# Side-chain edits to a minibinder against a mycobacterial ABM domain protein

This site on an ABM domain-containing protein from Mycobacteriaceae posed a mixed chemical problem. Loops rich in leucine, alanine and proline lay beside strands and helices bearing lysine, arginine and glutamate, so a binder had to cover nonpolar surface while accommodating nearby charges.

Target sequence: MTVTVILELRFKPDEVAAGRELMGRALQDTRAFDGNVRTDVLVDEDDEAHWLVYEIWETVEHDQAYRAFRAGEGKLTQLPPLLAAPPVKTRYVTSDI

Starting minibinder, 90 residues: SLLERLKRLVRRRGLDAMRGMGPEAVVSRAKYLAREAEAEALEREDPEEAARILDEAKREALRVIREALSDRDPDEVRAIQIEFAASAYL

Modelled complex:
Amino acid sequence: MTVTVILELRFKPDEVAAGRELMGRALQDTRAFDGNVRTDVLVDEDDEAHWLVYEIWETVEHDQAYRAFRAGEGKLTQLPPLLAAPPVKTRYVTSDI
Amino acid sequence: SLLERLKRLVRRRGLDAMRGMGPEAVVSRAKYLAREAEAEALEREDPEEAARILDEAKREALRVIREALSDRDPDEVRAIQIEFAASAYL
């Protein structure tokens, strides 16, 4: 069963350009990762520093494997200094509605 | 409910354990508590429920960090929370 992950990022206002560059590279790995169905960046039209990264994974296990990669070998050590607030991650399952 | 019980466990043990710790130690301890909740959740038969419990345990760890370090500079606490959440979620 597919799962949807929404990752909310809030960048420091003076770090948005750096955030775009870093995340552009990082999401290439995300989109190539086993089980990633799609990954889109949604930017708040009223605040360019406020993003939602919209991800669909084939299973919860695929999402978990990707997070393990980011906790280890794929760690984004340059990302935390660019953020104004802690990231928020929410996972959803697809409804049959 | 099990979820509420696990949230209370993370909160109580986190507050007790983090007194007097520096920022790096706080992040390390918060990760440990989240992994302990993960181990409990993996005993469940439903992987979606287990994942939900783990995600909520990480959110509770963020709240515990704020409470345990409430006497510190808010900007310092925010930096600690950013580091934890980036490590735990990204």
């Amino acid at each position: 069963m597919t799962v949807t992950v929404i990752l909310e990022l809030r960048f420091k206002p003076d770090e948005v350009a750096a955030g775009r560059e870093l995340m552009g590279r990082a999401l290439q790995d995300t989109r190539a990762f086993d089980g990633n169905v799609r990954t889109d960046v949604l930017v708040d039209e009223d605040d360019e520093a406020h993003w939602l990264v919209y991800e669909i994974w084939e299973t919860v296990e695929h999402d978990q494997a990707y997070r393990a990669f980011r906790a280890g070998e794929g760690k984004l050590t340059q990302l935390p200094p660019l953020l104004a607030a802690p990231p928020v991650k929410t996972r959803y399952v697809t409804s049959d509605i | 409910s099990l979820l509420e019980r696990l949230k209370r466990l993370v909160r109580r043990r986190g507050l007790d354990a983090m007194r007097g710790m520096g920022p790096e130690a706080v992040v390390s301890r918060a990760k440990y508590l989240a992994r302990e909740a993960e181990a409990e959740a993996l005993e469940r038969e439903d992987p979606e429920e287990a994942a939900r419990i783990l995600d909520e345990a990480k959110r509770e760890a963020l709240r515990v960090i704020r409470e345990a370090l409430s006497d510190r500079d808010p900007d310092e606490v925010r930096a600690i929370q950013i580091e934890f959440a980036a490590s735990a979620y990204l």

In the starting design, binder helix 4 laid Q81, I82, A85 and A86 against the target loop running from P80 to P87. Binder Y89 rested on target K89, and the terminal L90 met target L7, L79 and P87. From helix 3, binder E48 touched target V60, while D55 and R59 made polar contacts with the target strand carrying K89 and R91.

Each round made one edit to the current lead, the best design up to that point, and was judged against it. All structures and outcomes here reflect a computational model's assessment of the interface, and none was measured in a laboratory.

## Round 1: A85→Y

Replacing binder A85 in helix 4 with tyrosine gave a predicted loss. The alanine methyl group had rested against target P86 and P87, whereas the tyrosine variant could not be placed reliably on the target. The rigid prolines probably left too little room for a phenol ring.

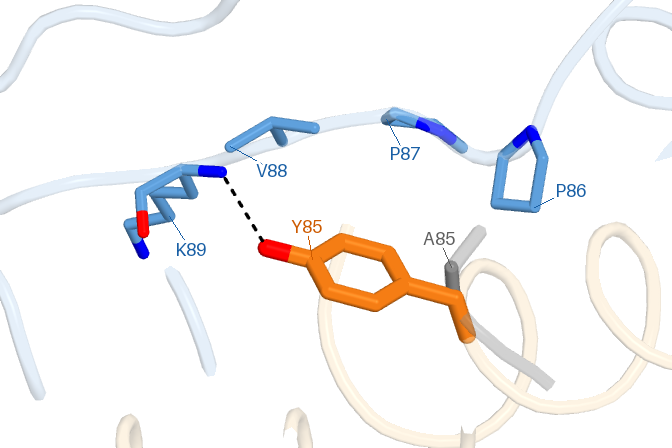
Binder edit A85→Y beside target P86, P87, V88 and K89, with the old side chain gray, the new one orange and target residues blue. Here and below, any dashes link polar atoms that lie close in one sampled model; some don't hold up in repeat predictions, and the text doesn't count them.

## Round 2: A85→F

Phenylalanine at the same position also produced a predicted loss. Alanine's fit against target P86 and P87 again gave way to an uncertain binding arrangement. Because phenylalanine lacks the tyrosine hydroxyl, ring bulk was the likelier problem in both variants.

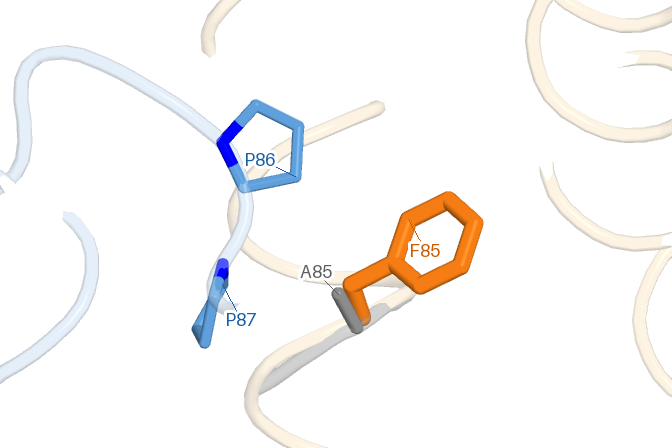
Binder edit A85→F with target P86 and P87.

## Round 3: D55→Y

The D55→Y edit in binder helix 3 led to a predicted loss, leaving the starting design as the current lead. Aspartate had formed a salt bridge with target R91, and with tyrosine no dependable complex emerged. Removing a negative charge beside this basic strand was a plausible cause, although added bulk may have contributed.

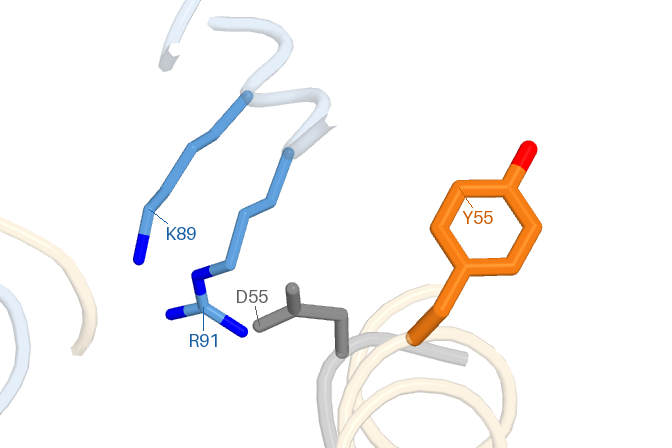
Binder edit D55→Y with target K89 and R91, the variant superimposed on the earlier design's pose.

## Round 4: A86→V

Valine in place of binder A86, in helix 4, brought a predicted gain. Alanine had contacted only target P80, but valine also reached L79 and P87. Its two extra methyl groups apparently filled nonpolar space that alanine had left open. This variant became the current lead.

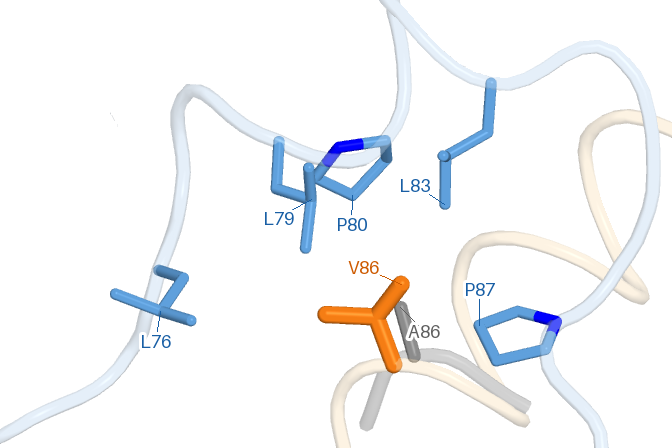
Binder edit A86→V among target L76, L79, P80, L83 and P87.

## Round 5: L90→I

Changing the binder's terminal residue, L90, to isoleucine resulted in a predicted loss. In the current lead, leucine lay against target L7, L9 and P87; isoleucine kept L7 and P87 but missed L9. The two side chains are isomers, which suggested that leucine's branching farther from the backbone suited this hydrophobic patch better.

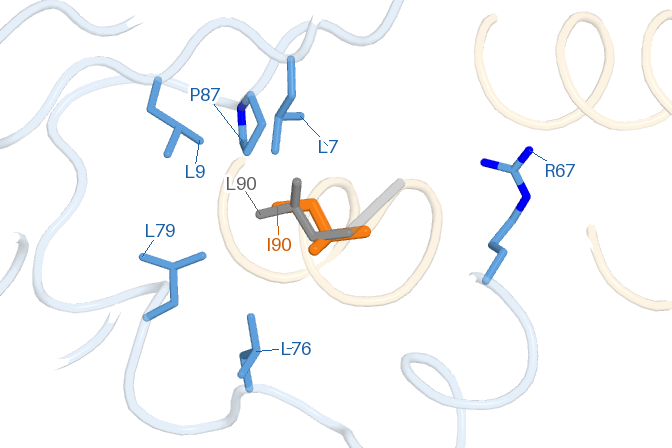
Binder edit L90→I with target L7, L9, R67, L76, L79 and P87.

## Round 6: E38→D

Shortening binder E38 in helix 2 to aspartate left the prediction essentially unchanged. Glutamate had only grazed target Q64, and aspartate made no consistent contact with the target. With the charge preserved, that marginal contact seemed dispensable. The current lead kept E38.

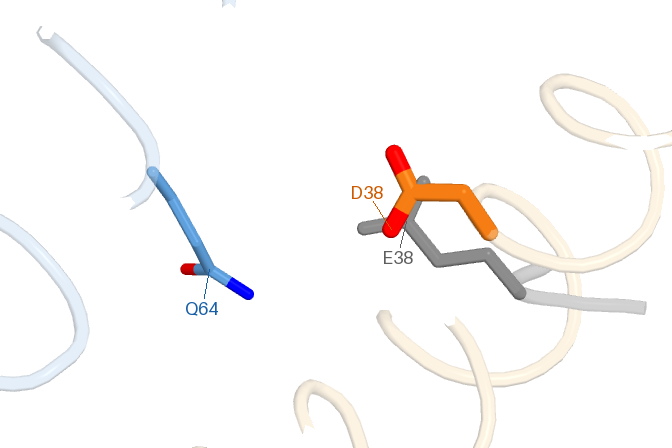
Binder edit E38→D and target Q64.

## Round 7: R78→H

A predicted loss followed the R78→H edit in binder helix 4. Arginine had merely brushed target A84, whereas histidine formed a hydrogen bond to that residue's backbone. Binder Q81, however, lost its contact with target P86. The new bond may have been too little to offset poorer seating of the helix on the loop.

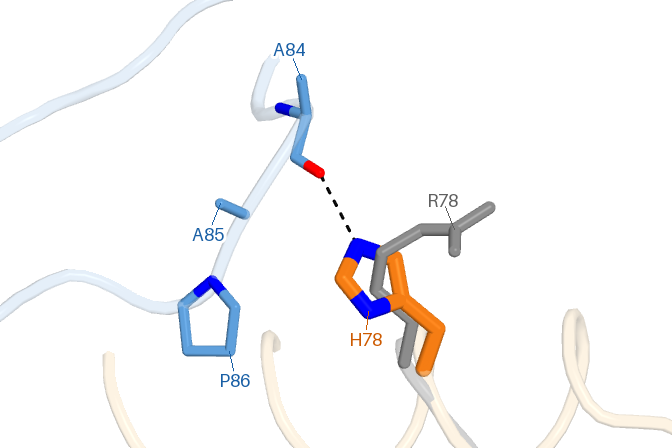
Binder edit R78→H near target A84, A85 and P86.

## Round 8: Q81→P

Substituting proline for binder Q81 caused a large predicted loss. Glutamine had leaned on target P86, and the proline variant had no well-defined position on the target. Proline lacks the amide hydrogen needed for helical hydrogen bonding, so it probably distorted helix 4 in addition to removing a contact.

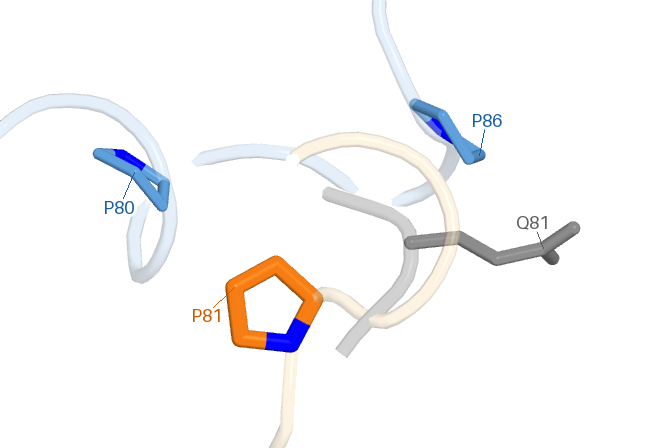
Binder edit Q81→P with target P80 and P86.

## Round 9: S87→Q

The S87→Q edit in binder helix 4 was predicted to be neutral and was not carried forward. Serine and glutamine both made only glancing contact with target A71. The position appeared to lie at the rim of the interface, where a longer polar side chain could remain in solvent.

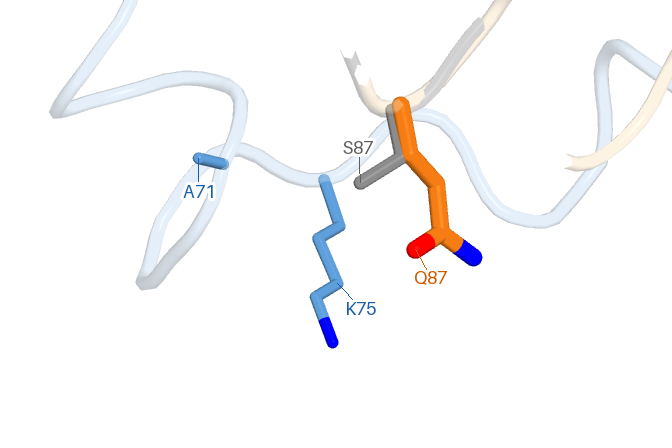
Binder edit S87→Q beside target A71 and K75.

## Round 10: Y89→F

Converting binder Y89 in helix 4 to phenylalanine yielded a predicted gain. Both rings lay against target K89, whose methylene chain offers a nonpolar surface. Elsewhere, binder I82 regained a contact with target A84 that had lapsed since the starting design. Dropping the hydroxyl may have made the ring easier to bury, though the contacts did not establish this. F89 joined V86 in the current lead.

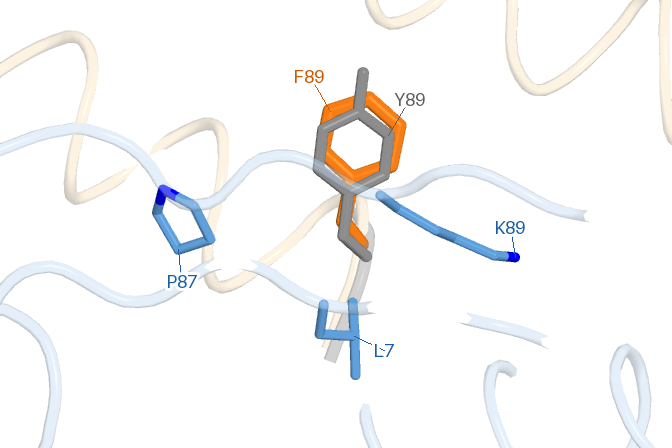
Binder edit Y89→F with target L7, P87 and K89.

## Round 11: A85→L

With leucine replacing binder A85, the design showed a large predicted loss. Alanine had sat against target P86 and P87, but no convincing placement was found for the leucine variant. An aliphatic side chain thus failed as the aromatic ones had, pointing to size as the constraint.

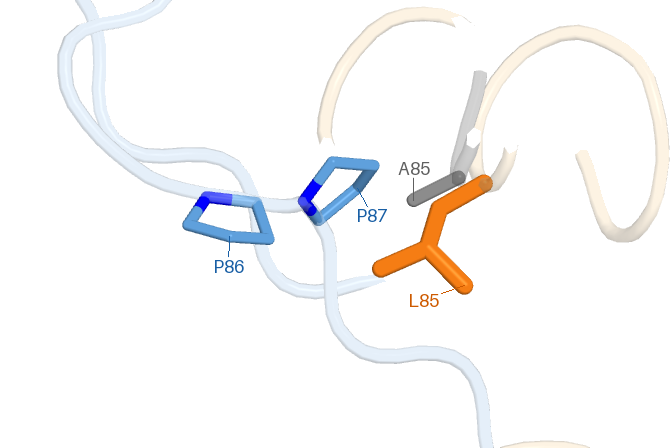
Binder edit A85→L beside target P86 and P87.

## Round 12: I82→M

Exchanging binder I82 in helix 4 for methionine produced a large predicted loss. Both side chains touched target P80, L83, A84, A85 and P86, so the contacts alone did not explain the result. Compact, branched isoleucine may have matched the loop more closely, while flexible methionine would have given up more freedom on binding.

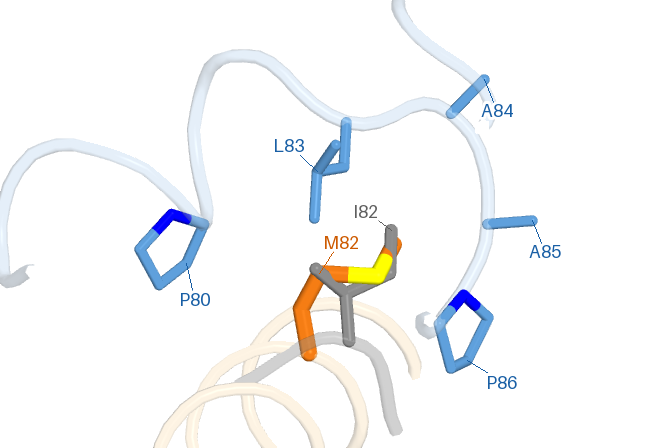
Binder edit I82→M among target P80, L83, A84, A85 and P86.

## Round 13: D55→Q

The D55→Q edit in binder helix 3 incurred a large predicted loss. Aspartate's salt bridge, made with target K89 in the current lead, was replaced by a hydrogen bond to target T90. Binder R59 lost its hydrogen bond to the target K89 backbone, and binder F89 and L90 came away from target K89 and P87, respectively. A new salt bridge between binder E38 and target R67 did not compensate. Together with D55→Y, this suggested that the negative charge helped hold the binder in register along the strand.

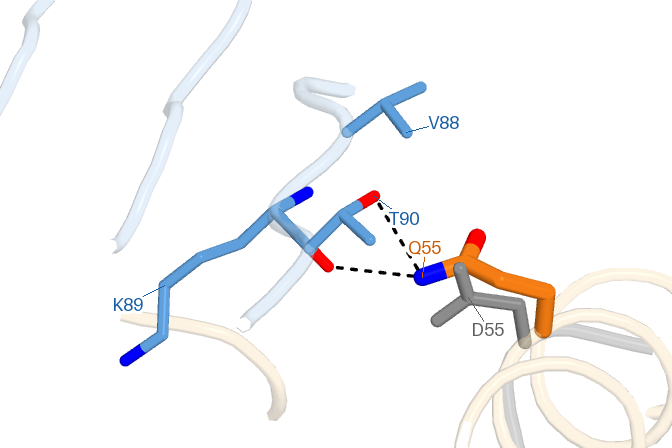
Binder edit D55→Q with target V88, K89 and T90, the earlier binder superimposed on the new pose.

## Round 14: R59→K

Lysine in place of binder R59, in helix 3, made no appreciable difference to the prediction. Arginine had donated a hydrogen bond to the backbone of target K89, while lysine only skimmed that residue. The bond therefore seemed to matter little, at least with the positive charge retained. R59 stayed in the current lead.

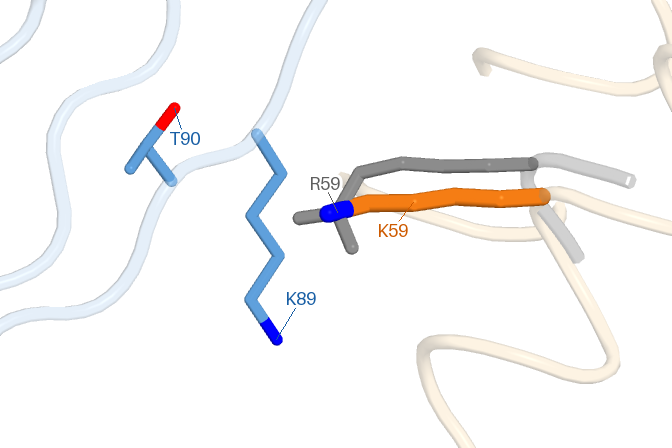
Binder edit R59→K near target K89 and T90.

## Round 15: A85→V

Changing binder A85 to valine gave a large predicted loss. Valine still touched target P86 and P87, but the surrounding interface rearranged. Target K89 lost its salt bridge with binder D55, its backbone hydrogen bond from R59 and its packing with F89. It instead formed hydrogen bonds with the backbone of binder F89 and L90, and binder P47 met target V93. Even this modest enlargement apparently forced the binder into a less favorable position.

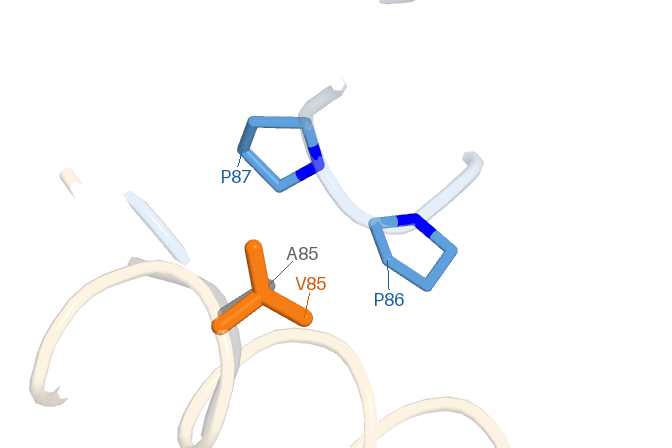
Binder edit A85→V with target P86 and P87.

## Round 16: L54→I

The L54→I edit in binder helix 3 produced a large predicted gain and entered the current lead. The contacts offered no explanation: both isomers scarcely reached target Q64, and binder I82 lost its contact with target A84. Isoleucine might have adjusted the packing among the binder's own helices, but this remained conjecture.

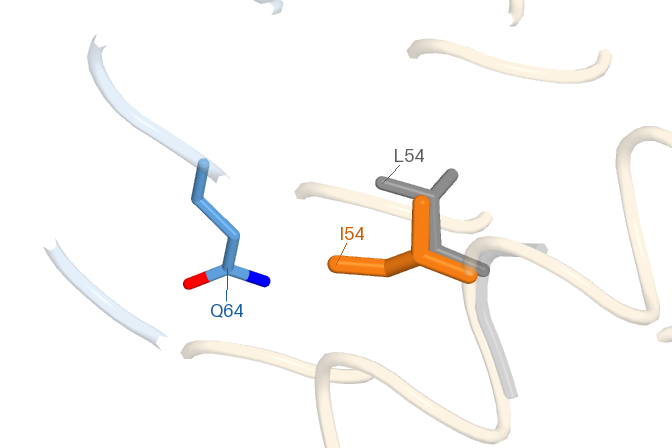
Binder edit L54→I and target Q64.

## Round 17: E48→S

Replacing binder E48 in helix 3 with serine brought neither a predicted gain nor a loss, and the edit was set aside. Glutamate had rested on target V60, which the shorter serine hardly reached. That pairing of a charged side chain with a nonpolar one had probably contributed little.

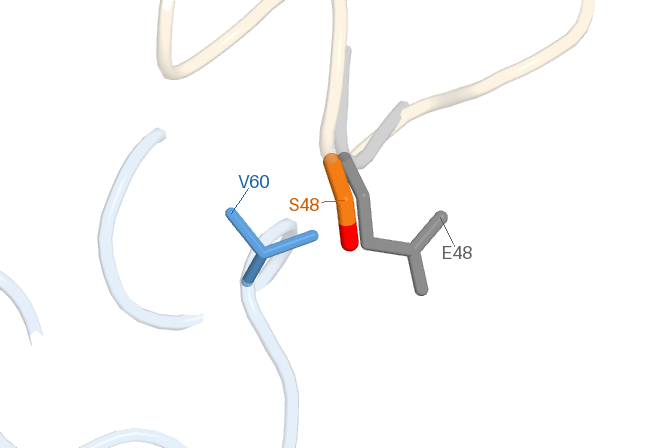
Binder edit E48→S beside target V60.

## The combined edits: L54→I, A86→V and Y89→F

The best design overall was the lead from round 16, which carried L54→I, A86→V and Y89→F. It showed a large predicted gain over the start, and its interface was modelled with confidence.

Final sequence: SLLERLKRLVRRRGLDAMRGMGPEAVVSRAKYLAREAEAEALEREDPEEAARIIDEAKREALRVIREALSDRDPDEVRAIQIEFAVSAFL

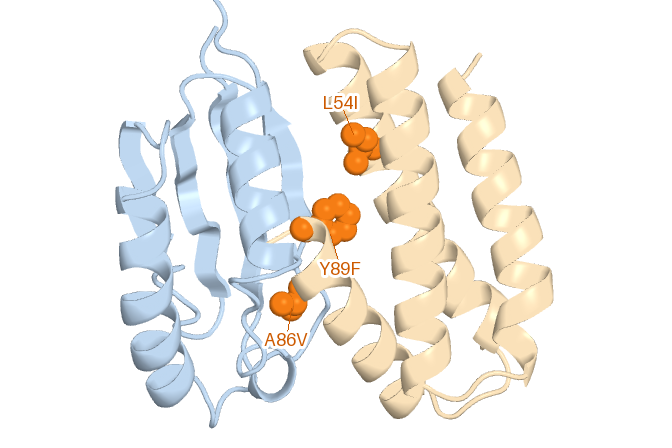
The final complex, with the target pale blue, the binder pale orange and the side chains that differ from the start as orange spheres.

## What the predictions favored at this site

The predictions favored an unbroken helix 4 with closely sized nonpolar side chains facing the target's proline-rich loop. Binder position 82 preferred isoleucine to methionine, and position 86 preferred valine, which reached target L79, P80 and P87, to alanine. Neighboring position 85 did best as alanine, with all four larger replacements giving predicted losses. Toward the binder's C terminus, phenylalanine was favored at 89 against target K89, and leucine at 90 against target L7, L9 and P87.

On helix 3, the predictions favored aspartate at binder position 55, which paired with both target K89 and R91 in the final model. They also favored isoleucine at 54, despite its minimal contact with the target. Binder positions 38, 48, 59 and 87 each tolerated the one polar replacement tried.

For predicted binding, the edits to avoid were added bulk at binder position 85, proline at 81, histidine at 78, removal of the charge at 55, and the similarly sized but differently shaped side chains tried at 82 and 90.